Side-chain edits to a minibinder against ribosomal protein uL24

The starting design is a helical minibinder of 83 residues that rests mainly its first two helices against uL24, a protein of the bacterial large ribosomal subunit.

Starting design: GVDEIIERLQLLLFFYADEFEERGEESLDIFEDFVYDLVDVLEDKGRISERDLERARRRAIRRGLDEELLDRFVREVRRILAQ

Target: MIKRGLAKERRKKFHIKKNDTVLVIAGDERGKRGRVLHVLHKHNSILIENVNFIRRSTKAKRVDQKGGIVEKEGPVRISNVMLVCTNCDRATRIAHKTLSDGRKVRICKKCGEMI

On binder helix 1, Phe14 and Phe15 cover a patch of target strands around Ile54, while Asp18 and Glu21 hydrogen bond to target His38. On helix 2, Glu32 hydrogen bonds to the backbone of target His41, Lys42 and His43. From helix 4, Glu76 forms a salt bridge with target Arg56.

All structures and binding effects here are predicted rather than measured. Each variant is made by editing the baseline, the best binder so far.

Predicted engagement of the target by the Gln10 to Lys variant intensifies. The glutamine lies against target His43, whereas the lysine only grazes it, and binder Leu13 gains a contact with target Leu40. The benefit may therefore come from nearby hydrophobic packing more than from the lysine itself. Lys10 joins the baseline.

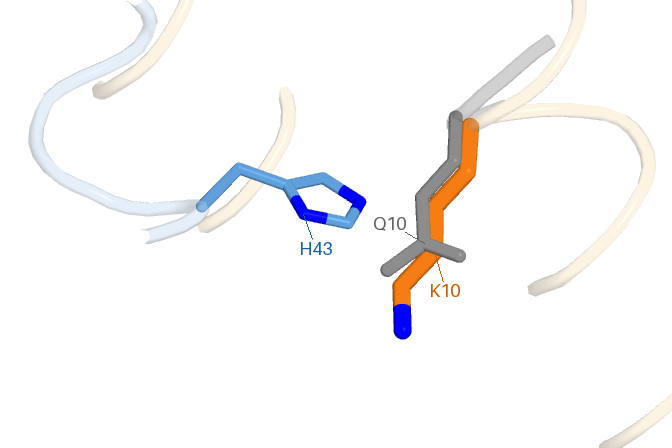
Gln10 to Lys beside target His43, with the old side chain gray, the new one orange and target residues blue. Dashes in these pictures mark polar contacts in a single prediction; the description keeps to bonds found in a majority of the models.

Once Leu13 to Tyr is introduced, binding is expected to decrease sharply relative to the baseline. Leucine sits against target Leu40, and the variant has no reliable modelled position on the target. The larger ring may not fit among its present neighbours. Leu13 stays.

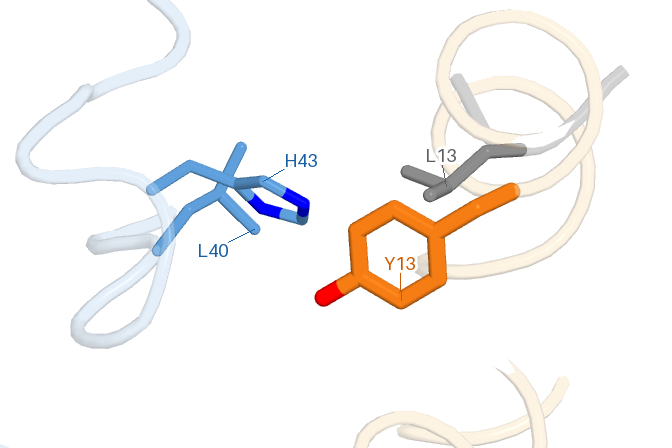
Leu13 to Tyr, with target Leu40 and His43.

Consider Leu11 to Phe with Glu21 to Asp. Relative to the baseline, predicted affinity is raised. Phenylalanine keeps the leucine's contact with target Ile54. The shorter acid still touches target His38 but trades its hydrogen bond there for a salt bridge with target Lys18, while binder Phe15 loses contact with target Glu71. The new charge pair plausibly helps, though the two effects cannot be separated. Both edits carry forward.

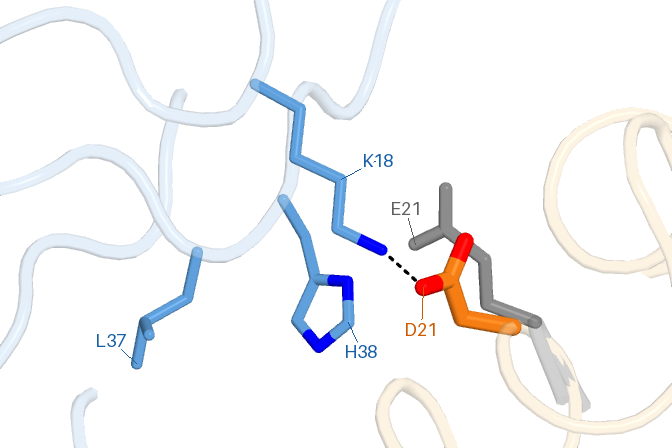
Glu21 to Asp, with target Lys18, Leu37 and His38.

The binder bearing Asp29 to Phe and Tyr36 to Ser is predicted to engage the target far less tightly than the baseline does. Asp29 hydrogen bonds to target His41, and Tyr36 covers target Lys42 and His43. The variant cannot be placed with confidence, but phenylalanine cannot make that bond and serine offers little packing surface. Neither edit is kept.

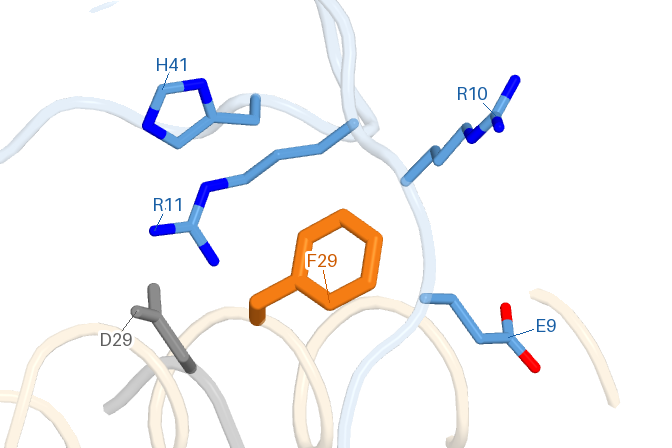
Asp29 to Phe, with target Glu9, Arg10, Arg11 and His41.

With Asp33 to Gly and Tyr36 to Trp in place, modelled engagement is much worse than for the baseline. Tryptophan preserves the packing against target Lys42 and His43 and adds a hydrogen bond to the Lys42 backbone, and binder Glu32 gains contacts with His43. Glycine, however, gives up the salt bridge to target Lys42 and may loosen helix 2, which could outweigh those gains. Both edits are dropped.

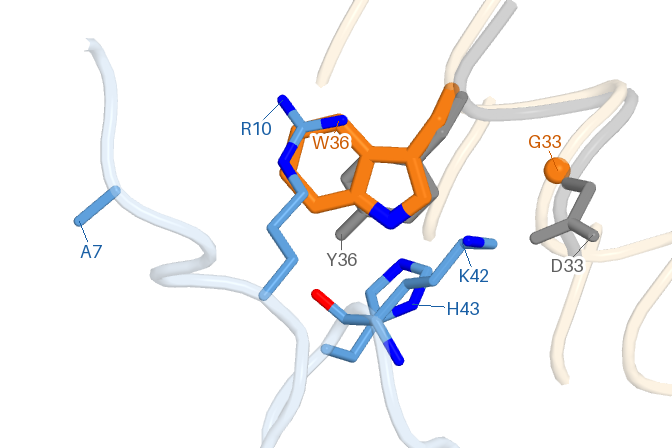
Tyr36 to Trp and Asp33 to Gly, with target Ala7, Arg10, Lys42 and His43.

When Leu13 to Tyr is tried again, now alongside binder Phe11 and Asp21, predicted engagement wanes greatly. The leucine being replaced still touches target Leu40, and again no dependable arrangement emerges. Those two intervening edits apparently do not make room for the ring, and the baseline stands.

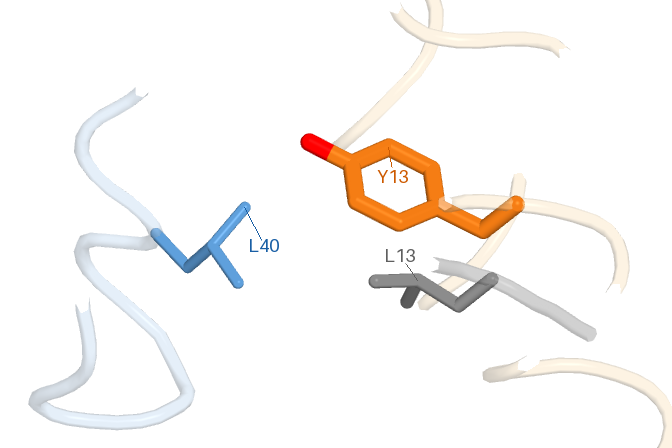
Leu13 to Tyr, with target Leu40.

Once Phe15 to Leu is introduced, binding is expected to decrease relative to the baseline. The ring spans target Ile54, Arg55, Arg56, Val70 and Lys72, while leucine reaches only Val70 and Lys72. The binder shifts: its Phe11 picks up target Arg56 and Val70, but its Glu76 loses the salt bridge to Arg56, and its Arg8 approaches that like charge. The broad ring seems to hold the binder in register, and it is retained.

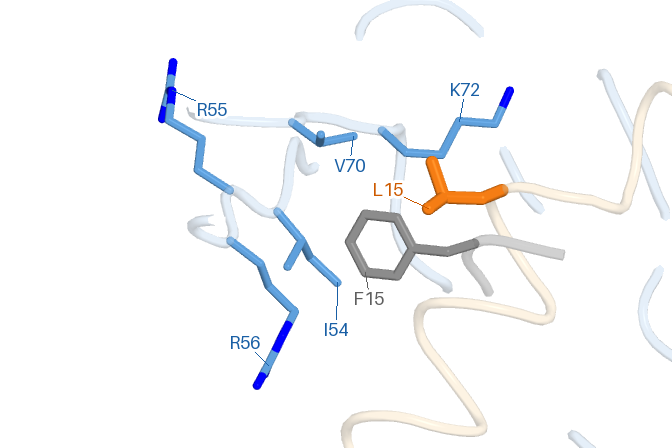
Phe15 to Leu, with target Ile54, Arg55, Arg56, Val70 and Lys72.

Consider Phe15 to Glu with Glu32 to Gln. Predicted affinity falls far below the baseline's, and the binding geometry is uncertain. One edit puts a charge where the ring covers target Ile54 and Val70. The other neutralises an acid well suited to the backbone amides of target His41, Lys42 and His43. Either could be costly, and neither is kept.

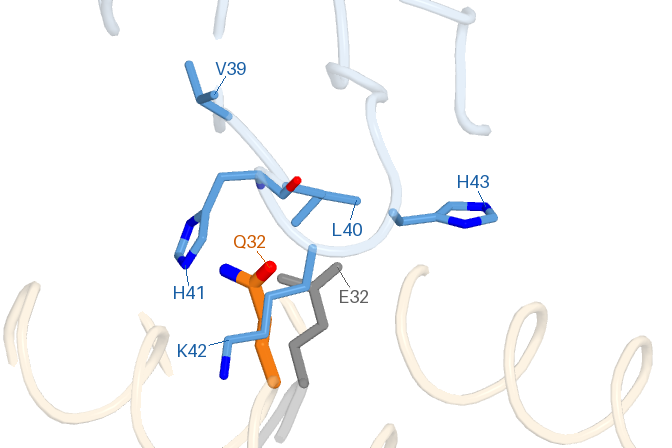
Glu32 to Gln, with target Val39 through His43.

The binder bearing Phe11 to Asn and Leu28 to Ile is predicted to engage the target about as tightly as the baseline does. Asparagine nearly loses the contact with target Ile54, and isoleucine keeps target Leu40 but lets go of His38. These contacts appear dispensable, at least in this combination. The baseline is unchanged.

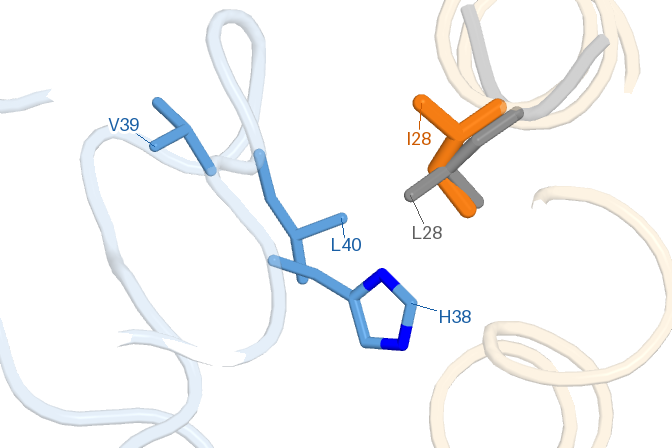
Leu28 to Ile, with target His38, Val39 and Leu40.

With Asp21 to Asn in place, the target is predicted to be engaged worse than by the baseline. The amide still rests against target His38, but the salt bridge to target Lys18 is gone. Because the two side chains are almost the same size, this points to the value of the charge. Asp21 stays.

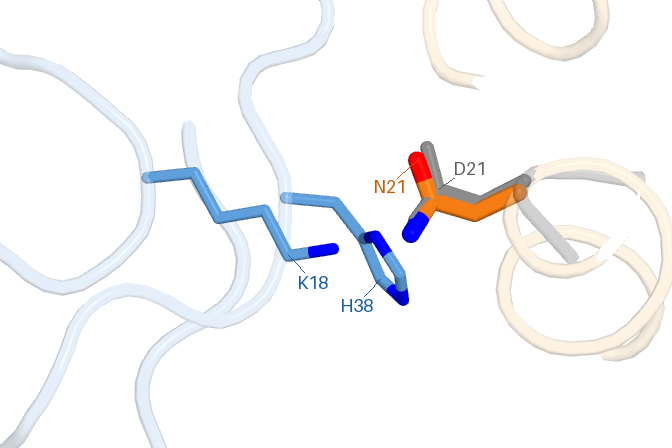
Asp21 to Asn, with target Lys18 and His38.

Computed engagement by the variant with Phe14 to Met and Phe15 to Ala wanes steeply. In the baseline, Phe14 touches target Leu40, His43, Ile54 and Pro75, and Phe15 covers the adjoining strands. No trustworthy placement is found, probably because removing both rings strips away much of the hydrophobic contact. The pair is discarded.

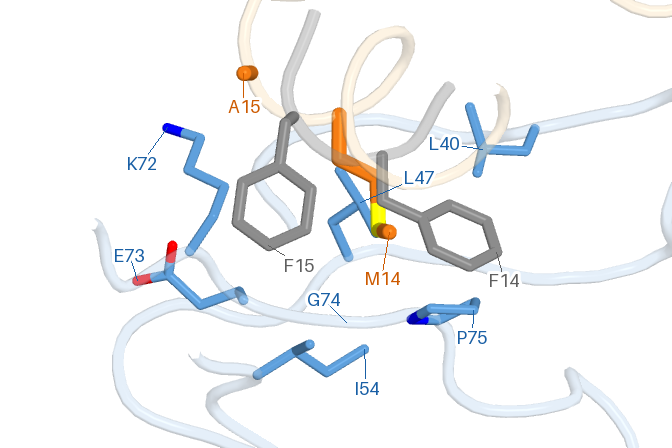
Phe14 to Met and Phe15 to Ala, with target Leu40, Leu47, Ile54 and Lys72 through Pro75.

Once Asp21 to Gln and Asp33 to Tyr are combined, binding is expected to drop far below the baseline. The acids pair with target Lys18 and Lys42 respectively, and both replacements are neutral. The new contacts are uncertain, but lost attraction to a basic surface is a reasonable explanation. Both acids remain.

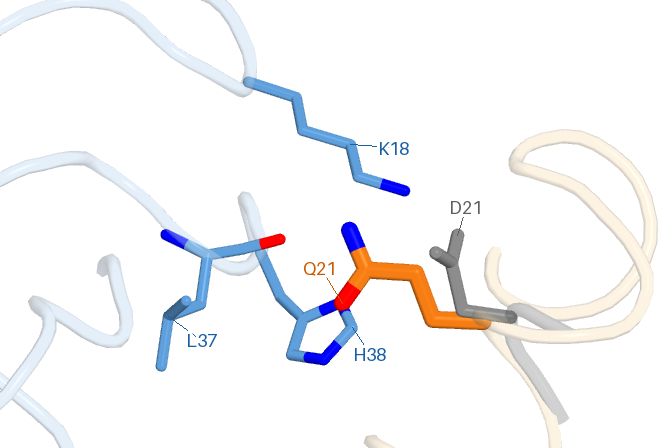
Asp21 to Gln laid onto the baseline's pose, with target Lys18, Leu37 and His38.

Consider Phe15 to Gln with Asp33 to Tyr. Relative to the baseline, predicted affinity is greatly lowered, and no convincing complex forms in the model. The edits remove both the ring over target Ile54 and Val70 and the acid facing target Lys42, so their shares of the loss are unknown. Neither carries forward.

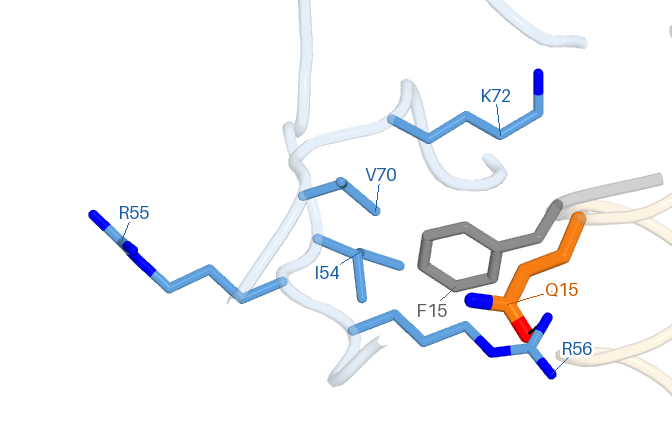
Phe15 to Gln, with target Ile54, Arg55, Arg56, Val70 and Lys72.

The binder bearing Leu13 to Tyr and Phe14 to Ile is predicted to engage the target more tightly than the baseline does. Isoleucine keeps target Ile54 and Pro75, leaves Leu40 and His43, and reaches Leu47 and Lys72. Binder position 13 switches from target Leu40 to His43. Since the tyrosine alone fares badly, the smaller neighbour probably frees space for it beside His43. Both edits enter the baseline.

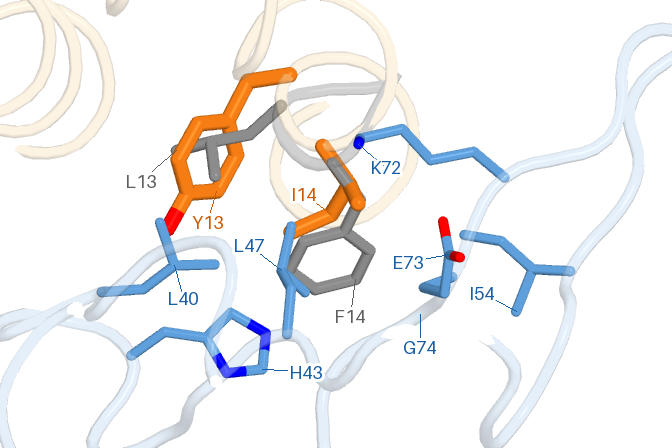
Phe14 to Ile and Leu13 to Tyr, with target Leu40, His43, Leu47, Ile54 and Lys72 through Gly74.

With Asp21 to Asn and Asp33 to Asn in place, modelled engagement is far worse than for the new baseline. There, Asp21 pairs with target Lys18, and Asp33 now pairs with target Arg11. The amides preserve shape yet yield no reliable placement, again suggesting that charge matters. The edits are set aside.

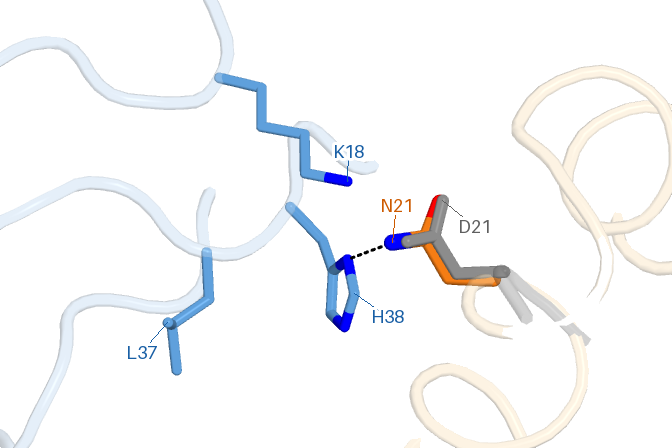
Asp21 to Asn, with target Lys18, Leu37 and His38.

Predicted engagement by the variant with Leu28 to Tyr and Glu76 to Val wanes severely. Leu28 lies against target His38 and Leu40, where tyrosine may be too bulky, and valine cannot replace the salt bridge to target Arg56. The variant's own contacts are unresolved, and neither edit is kept.

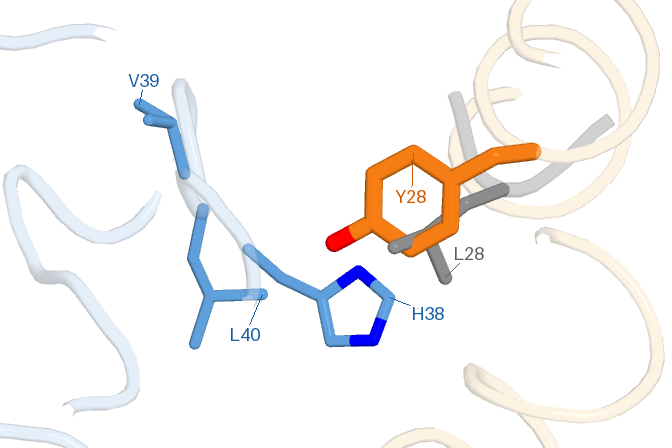
Leu28 to Tyr, with target His38, Val39 and Leu40.

The best design overall carries Gln10 to Lys, Leu11 to Phe, Leu13 to Tyr, Phe14 to Ile and Glu21 to Asp. It is predicted to bind far better than the start, with a confidently modelled interface, although binder Arg79 lies near the like charge of target Lys59.

Final design: GVDEIIERLKFLYIFYADEFDERGEESLDIFEDFVYDLVDVLEDKGRISERDLERARRRAIRRGLDEELLDRFVREVRRILAQ

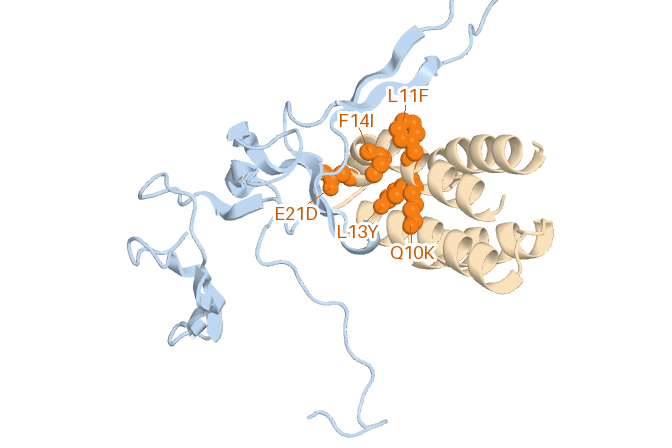
The final complex, with the target pale blue, the binder pale orange and side chains that differ from the start as orange spheres.

Against uL24, the predictions favor a hydrophobic centre on binder helix 1: a broad ring at position 15 over target Ile54 and Val70, and isoleucine at 14 together with tyrosine at 13. Lysine is preferred to glutamine at 10, and position 11 appears more tolerant. Around this centre they favor acids, most clearly binder Asp21 facing target Lys18. Binder Asp18, Asp33 and Glu76 also meet basic target residues, and Glu32 holds the target backbone, though none of these is tested alone. The predictions argue against shrinking Phe15 or making it polar, neutralising the interface acids, and placing tyrosine at 13 while phenylalanine occupies 14.